The target is ribonuclease P protein component 2 from a Candidatus Bathyarchaeota archaeon.

Target sequence: MLSRERRRYIFIRIDCDRAPNERVFRSALLSSFTRLFGEYGASQANIAFIEYNEDMKYAIIRCSHRALPMVRASIVAVTRINGEEAAMHVLLVSGTLKSLRRKMVNILQRGMKGN

Starting nanobody, numbered sequentially like the target: QVQLQESGGGLVMTGGSLRLSCAVSGRTSANYVMAWFRQAPGKEREFVSGMLWFLPSSYSADSVKDRFTISRDKTKNTVYLQMNSLKPEDTAVYYCAAMEFSEDASAPDPSHYNYWGQGTQVTVSS

Computed backbone of the complex, before any changes:
């Protein structure tokens, strides 16, 4: 059997005054990707929306490994959401959701136990 | 820019409890790692407890992990340190600190923090 394409999980922080709802967030990201890389590129990136927290202004998405550079560019290219200034930041990337969450915790204890 | 102001310090008897507050003003939507450090006379500033502002994830130094809890209230833009079962060795000036999150950050390392409060004194008497 052919190998499955590797997946990448991306933790995104949204820097804005008023957090968008999930539908608006998804539209902003997908529109940015399509503007930069076309509709075919968007369909090939296999973007999945895994988690969205409006109160904490973060999202977790998944994409194919090969699409990661384009997805990162599309995230950074968002400068407005709902007509208001916004920025989105890629904070972490990992091959699994479990590893992504572990990386967050590692920041909190790095150096305490000789890590 | 972020500015930090600690409060809630004071004198307390051994075994007592105290809650420190750190008011966060300025740009509060940023991706911060927040922490409490303390410094006793003649000692280096040491890590007490840290958390991610945007997730309920925290870590405390082994010496306090069963007694101190860091938390935050997003609506008040405030970080707290709940200190229980206080001991004389907890006597120190307690500092609130913040840094922008990055994958290379280390929450226990004071040199990684760009923003510091002025500190609040905690004195635990016998």
């Amino acid at each position: 059997m052919l190998s499955r394409e590797r997946r990448r999980y991306i933790f995104i922080r949204i820097d804005c005054d008023r957090a968008p709802n999930e539908r608006v967030f998804r539209s902003a990201l997908l529109s940015s990707f399509t503007r930069l890389f076309g509709e075919y590129g968007a369909s090939q990136a296999n973007i999945a929306f895994i988690e969205y927290n409006e109160d904490m202004k973060y999202a977790i998405i998944r994409c194919s490994h090969r699409a990661l550079p384009m997805v990162r560019a599309s995230i950074v290219a968002v400068t407005r959401i709902n007509g208001e200034e916004a920025a989105m930041h890629v904070l972490l990337v990992s091959g699994t959701l479990k590893s992504l969450r572990r990386k967050m915790v590692n920041i909190l204890q790095r150096g305490m136990k000789g890590n | 820019q972020v500015q930090l102001q600690e409060s809630g310090g004071g004198l307390v008897m051994t075994g007592g409890s105290l809650r420190l507050s750190c008011a966060v003003s300025g740009r509060t939507s940023a991706n911060y790692v927040m922490a409490w450090f303390r410094q006793a006379p003649g000692k280096e500033r040491e890590f007490v407890s840290g958390m991610l502002w945007f997730l309920p994830s925290s870590y405390s130094a082994d010496s306090v992990k069963d007694r101190f809890t860091i938390s935050r209230d997003k609506t008040k833009n405030t970080v707290y340190l709940q200190m229980n079962s206080l001991k004389p060795e907890d006597t120190a000036v307690y500092y609130c600190a913040a840094m922008e999150f990055s994958e290379d950050a280390s929450a226990p390392d004071p040199s990684h923090y760009n923003y510091w409060g002025q500190g609040t004194q905690v004195t635990v008497s016998s």

All structures and binding effects here are predictions from modelled interfaces, not measurements.

After changing proline 108 to methionine, how does the nanobody compare with its parent, the best design so far? This CDR3 proline rests against target Leu108, Gln109, Arg110 and Met112. The mutant is predicted to bind worse. Methionine retains only Arg110, suggesting that the compact, rigid ring fits this stretch better than a flexible chain.

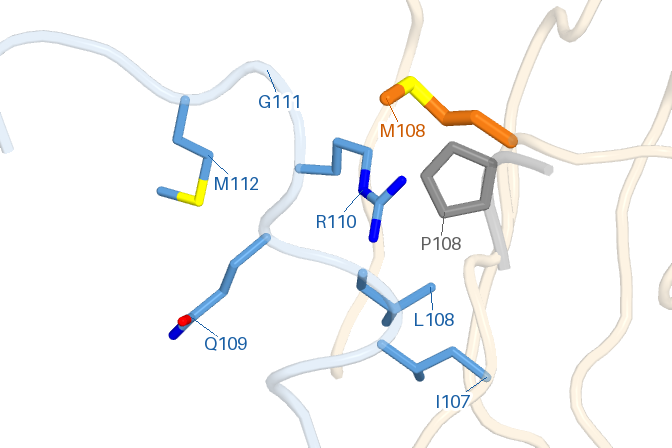
Proline 108 to methionine beside target Ile107 through Met112, with the old side chain gray, the new one orange and target residues blue. The close-ups each come from a single predicted structure, whose polar contacts are dashed; the discussion ignores those that don't recur across predictions.

Which way does binding move with glycine 50 to leucine? This CDR2 glycine grazes target Leu108. Predicted binding falls sharply. The mutant cannot be placed reliably on the target, perhaps because there is no room for a large side chain here.

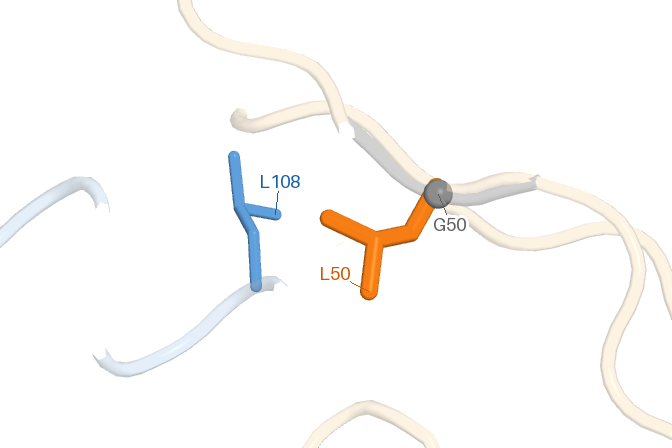
Glycine 50 to leucine, overlaid on the parent's pose near target Leu108.

Does serine 102 to alanine gain or lose affinity? This CDR3 serine only brushes target Ile107. Neither: predicted affinity is about the same, and the parent stays. Alanine makes the same faint contact, so the hydroxyl seems to add little.

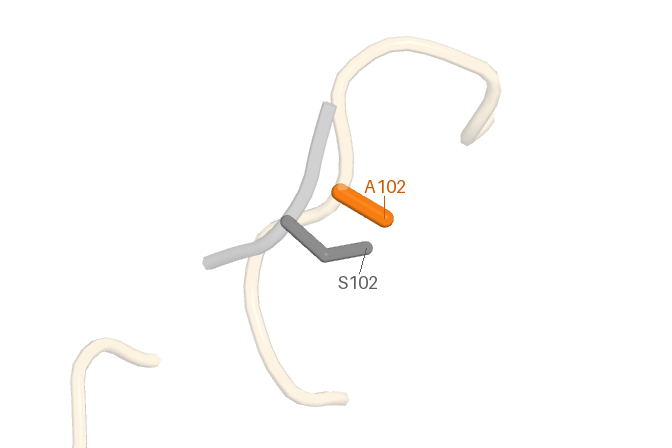
Serine 102 to alanine, with no target residue near enough to show.

Is serine 29 to aspartate good or bad for binding? This CDR1 serine lies at the edge of target Asp15. Neither, by prediction, and the substitution is not kept. Aspartate forms a salt bridge with target Lys57 but sits close to the like charge of Asp15, and the effects may cancel.

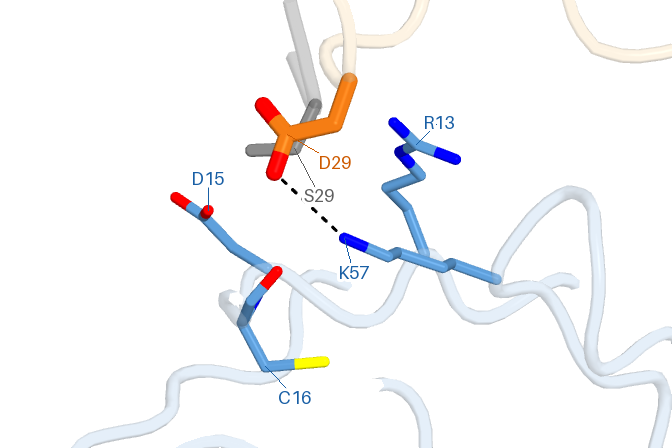
Serine 29 to aspartate among target Arg13, Asp15, Cys16 and Lys57.

How does a mutant with tyrosine 59 to isoleucine and alanine 105 to isoleucine compare with the parent? The CDR2 tyrosine covers target Leu108, Gln109 and Met112, while the CDR3 alanine's backbone hydrogen-bonds to target Arg110. It is predicted to bind worse. Its position on the target is uncertain, and either the lost ring or the added bulk at 105 could be responsible.

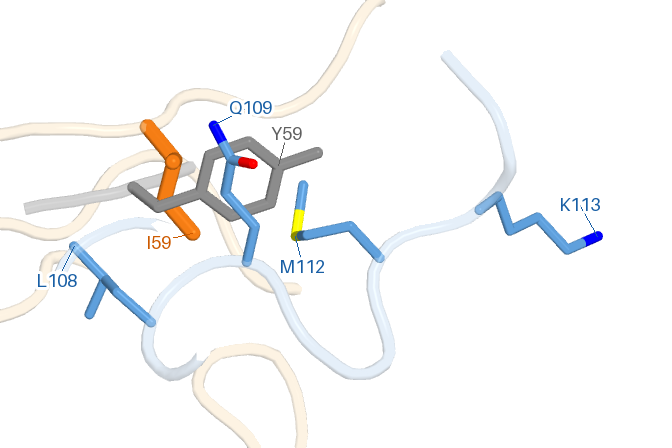
Tyrosine 59 to isoleucine near target Leu108, Gln109, Met112 and Lys113.

In which direction does phenylalanine 54 to tryptophan shift binding? This CDR2 ring lies against target Phe11, Arg13 and Leu91. Predicted binding rises, and the mutant becomes the parent. Tryptophan keeps Phe11 and trades the others for target Met56 and Tyr58. Its broader ring probably covers this hydrophobic, aromatic patch more fully.

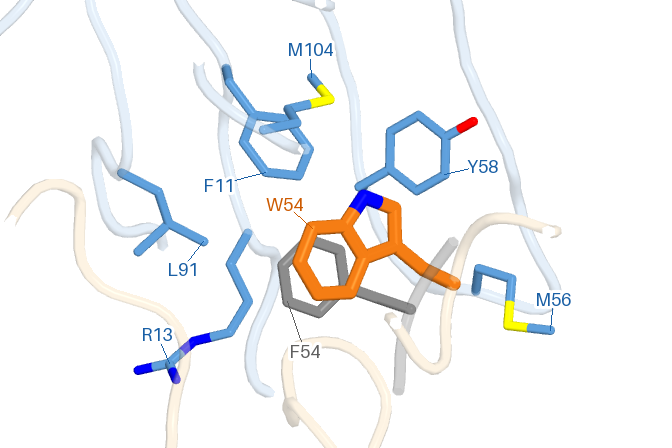
Phenylalanine 54 to tryptophan among target Phe11, Arg13, Met56, Tyr58, Leu91 and Met104.

Is affinity gained or lost with threonine 28 to valine plus serine 102 to aspartate? The CDR1 threonine has no lasting target contact, and the serine skims target Ile107. The mutant is predicted to lose affinity. Neither new residue adds a contact, and binder Asp104 loses its backbone hydrogen bond to target Arg110. A charge near hydrophobic Ile107 may be unwelcome, but the substitutions cannot be judged separately.

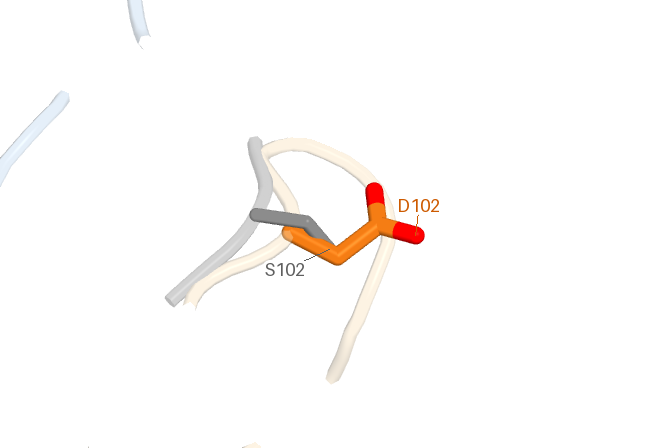
Serine 102 to aspartate, with no target residue within drawing range.

Does glutamate 103 to methionine help or harm binding? This CDR3 glutamate touches target Leu92, forms a salt bridge with Lys103 and hydrogen-bonds through its backbone to Arg110. The predicted harm is large. Methionine still touches Leu92 and Lys103 and keeps the backbone bond, which points to the lost charge pairing as the likely cause.

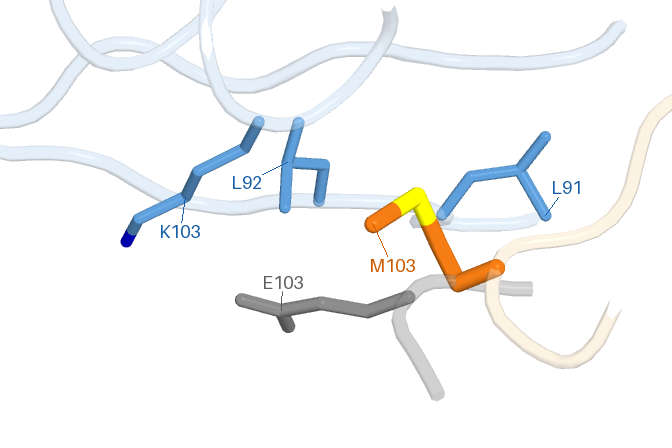
Glutamate 103 to methionine beside target Leu91, Leu92 and Lys103.

Following asparagine 31 to leucine, how does binding compare? This CDR1 asparagine hydrogen-bonds to target Arg13 and lies against both it and Leu91. The mutant is predicted to bind far worse. Leucine finds no steady partner, and binder Leu52 and Trp54 lose contacts too. A small polar residue seems better suited to the arginine's surroundings.

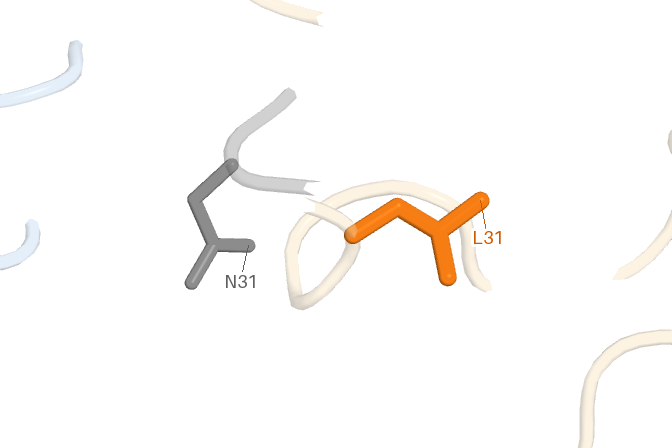
Asparagine 31 to leucine, with the parent overlaid on the new pose and no target residue close enough to show.

Where does binding go with threonine 28 to arginine and alanine 30 to leucine? The threonine makes no regular target contact, and the alanine, also in CDR1, touches target Met56. It goes up in the prediction, and both substitutions join the parent. Arg28 forms a salt bridge with target Asp17 and hydrogen-bonds to the backbone of Glu85, while its own backbone bonds to Cys16 and Lys57. Leu30 reaches target Lys57 as well as Met56. Together they appear to extend the interface enough to outweigh losses, including binder Asn31's hydrogen bond to target Arg13, though their shares are unknown.

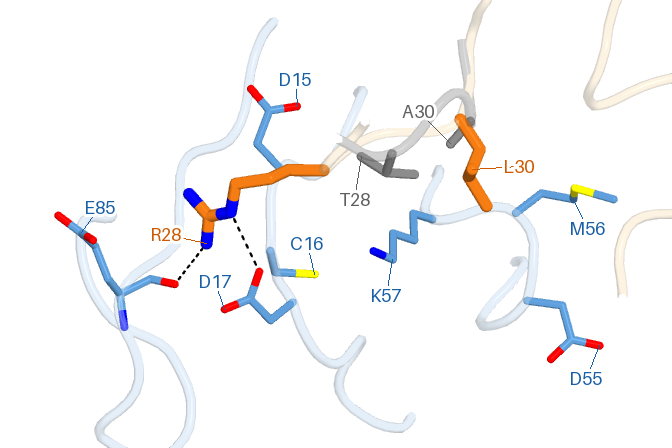
Threonine 28 to arginine and alanine 30 to leucine near target Cys16, Asp17, Met56, Lys57 and Glu85, with the parent overlaid on the new pose.

Do tryptophan 54 to phenylalanine and alanine 105 to serine raise or lower affinity? The tryptophan now contacts target Phe11, Met56, Tyr58 and Met104, while the alanine touches Ile107 and bonds through its backbone to Arg110. Predicted affinity drops steeply. Serine preserves the alanine's contacts, but phenylalanine holds only Phe11, and binder Arg28 loses its salt bridge and backbone bonds. The earlier single substitution at 54 makes the smaller ring the likelier cause, without clearing the serine.

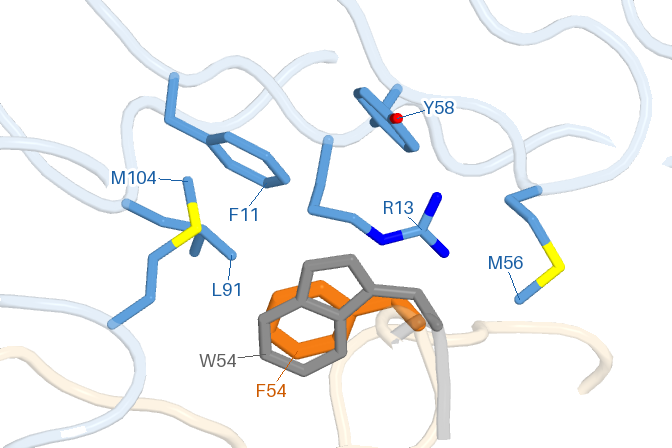
Tryptophan 54 to phenylalanine among target Phe11, Met56, Tyr58 and Met104.

Is phenylalanine 101 to methionine good or bad for binding? This CDR3 ring nestles among target Phe11, Leu91, Leu92, Met104 and Ile107. It is predicted to be very bad. Methionine keeps all but Met104, yet a slender chain probably fills this hydrophobic site less well than a flat ring.

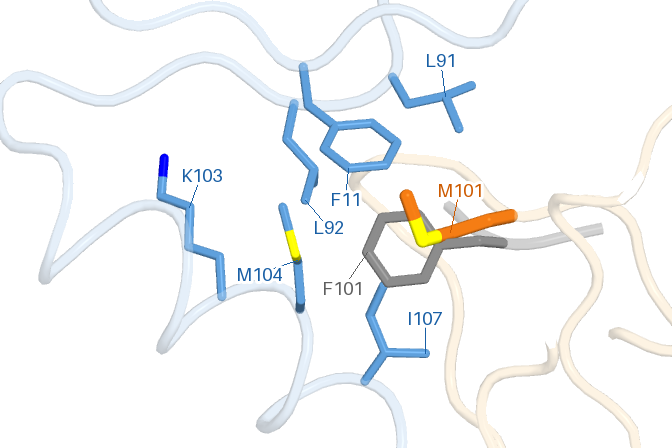
Phenylalanine 101 to methionine among target Phe11, Leu91, Leu92, Met104 and Ile107.

How does phenylalanine 101 to isoleucine compare with the parent? It replaces the same ring in the same hydrophobic cluster. The mutant is predicted to bind worse. Isoleucine reaches only target Leu91 and Ile107, again suggesting that hydrophobicity alone is not enough. The contacts do not explain why it fares less badly than methionine.

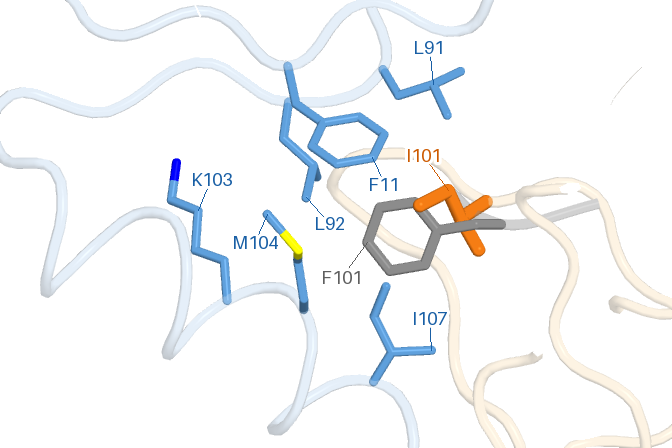
Phenylalanine 101 to isoleucine among target Phe11, Leu91, Leu92, Met104 and Ile107.

Which way does serine 106 to arginine move binding? This CDR3 serine touches target Arg110 and hydrogen-bonds to its backbone. Predicted binding moves upward, and the substitution is carried forward. Arginine still lies against Arg110 but gives up the hydrogen bond and brings a like charge, so the contacts leave the gain unexplained.

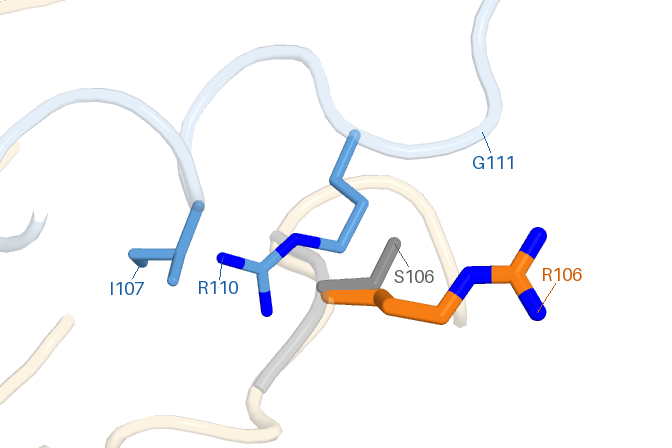
Serine 106 to arginine near target Ile107, Arg110 and Gly111.

Does glycine 50 to methionine gain or lose affinity? The glycine still has only a glancing contact with target Leu108. The predicted loss is large. As with leucine, no dependable bound arrangement emerges, so even a flexible side chain may be too bulky here.

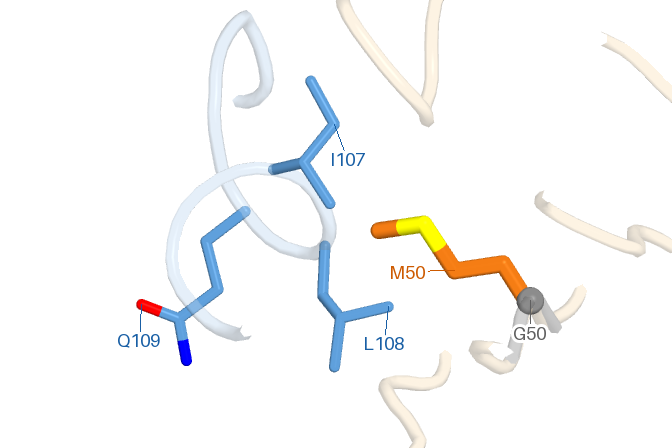
Glycine 50 to methionine near target Ile107, Leu108 and Gln109.

Are leucine 52 to valine and tyrosine 59 to histidine together good or bad for binding? The CDR2 leucine sits on target helix residues Met104, Val105, Ile107 and Leu108, and the tyrosine on Leu108, Gln109 and Met112. They are predicted to be very bad. Valine keeps only Ile107 and Leu108, histidine only Leu108, and binder Arg28 loses its backbone bonds. Thinner coverage of the helix is a plausible cause, though neither substitution can be singled out.

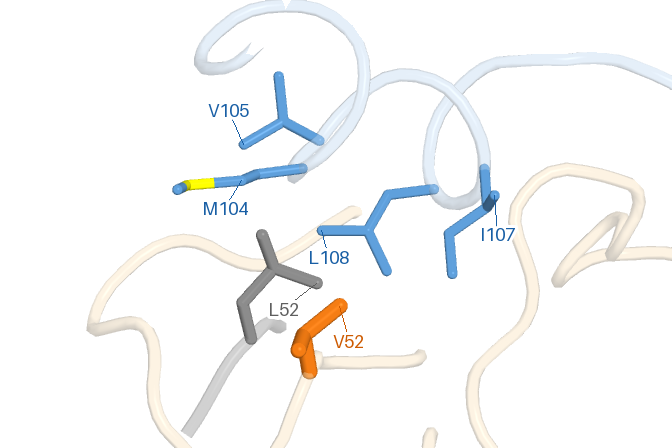
Leucine 52 to valine beside target Met104, Val105, Ile107 and Leu108.

After serine 58 to valine, how does the nanobody compare with its parent? This CDR2 serine just reaches target Leu108. The mutant is predicted to bind far worse. Valine's contact is equally faint, while binder Arg28 loses hydrogen bonds to target Cys16 and Glu85. Local contacts offer no explanation, though a disturbed loop might shift the whole nanobody.

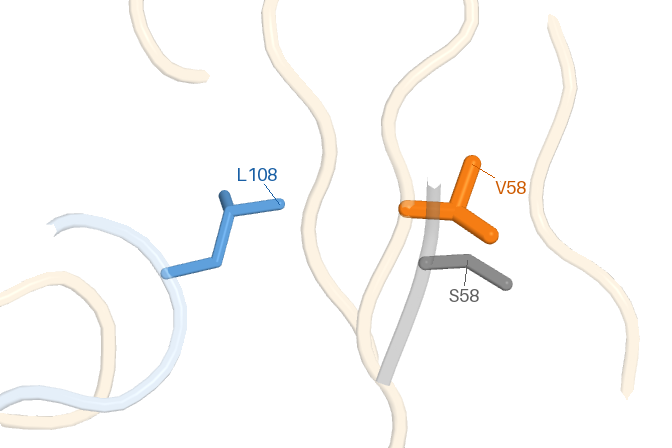
Serine 58 to valine near target Leu108.

In which direction does binding move with serine 58 to leucine? The same serine, on the fringe of target Leu108, is replaced. Predicted binding drops a long way, and the model settles on no trustworthy placement. Taken with valine, this suggests that the position needs something small or polar.

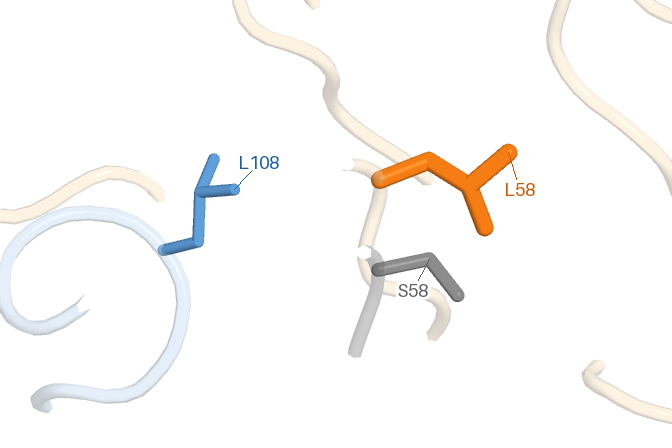
Serine 58 to leucine near target Leu108.

The best design overall combines threonine 28 to arginine, alanine 30 to leucine, phenylalanine 54 to tryptophan and serine 106 to arginine. It is predicted to bind far better than the starting nanobody, with a confidently modelled interface.

Final sequence: QVQLQESGGGLVMTGGSLRLSCAVSGRRSLNYVMAWFRQAPGKEREFVSGMLWWLPSSYSADSVKDRFTISRDKTKNTVYLQMNSLKPEDTAVYYCAAMEFSEDARAPDPSHYNYWGQGTQVTVSS

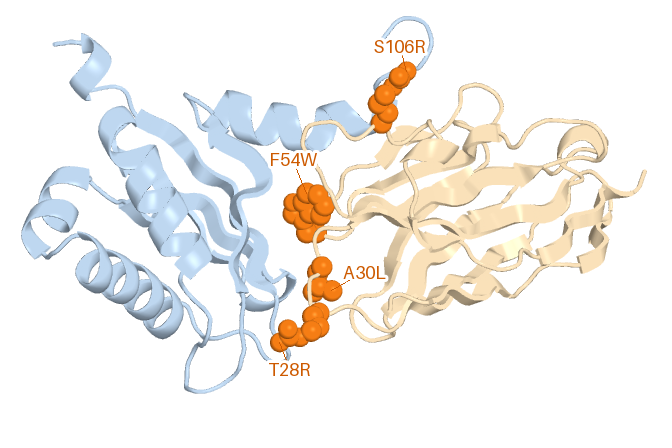
The final complex, with the target pale blue, the nanobody pale orange and the substituted side chains as orange spheres.

Against this target, the predictions favor large aromatic side chains on the hydrophobic face: binder Trp54 over target Phe11, Met56 and Tyr58, and binder Phe101 among target Phe11, Leu91, Leu92, Met104 and Ile107. Along the target helix and the loop after it, they favor keeping binder Pro108 and, on evidence from paired substitutions, Leu52 and Tyr59. At the edges they favor an acidic binder residue at 103 facing target Lys103, polar Asn31 beside target Arg13, and the Arg28 and Leu30 pair reaching target Asp17, Met56 and Lys57. Arginine is also preferred at binder position 106, for unclear reasons. The predictions argue against shrinking the aromatic anchors, replacing binder Glu103 or Asn31 with hydrophobic residues, and putting larger hydrophobic side chains at binder Gly50 or Ser58.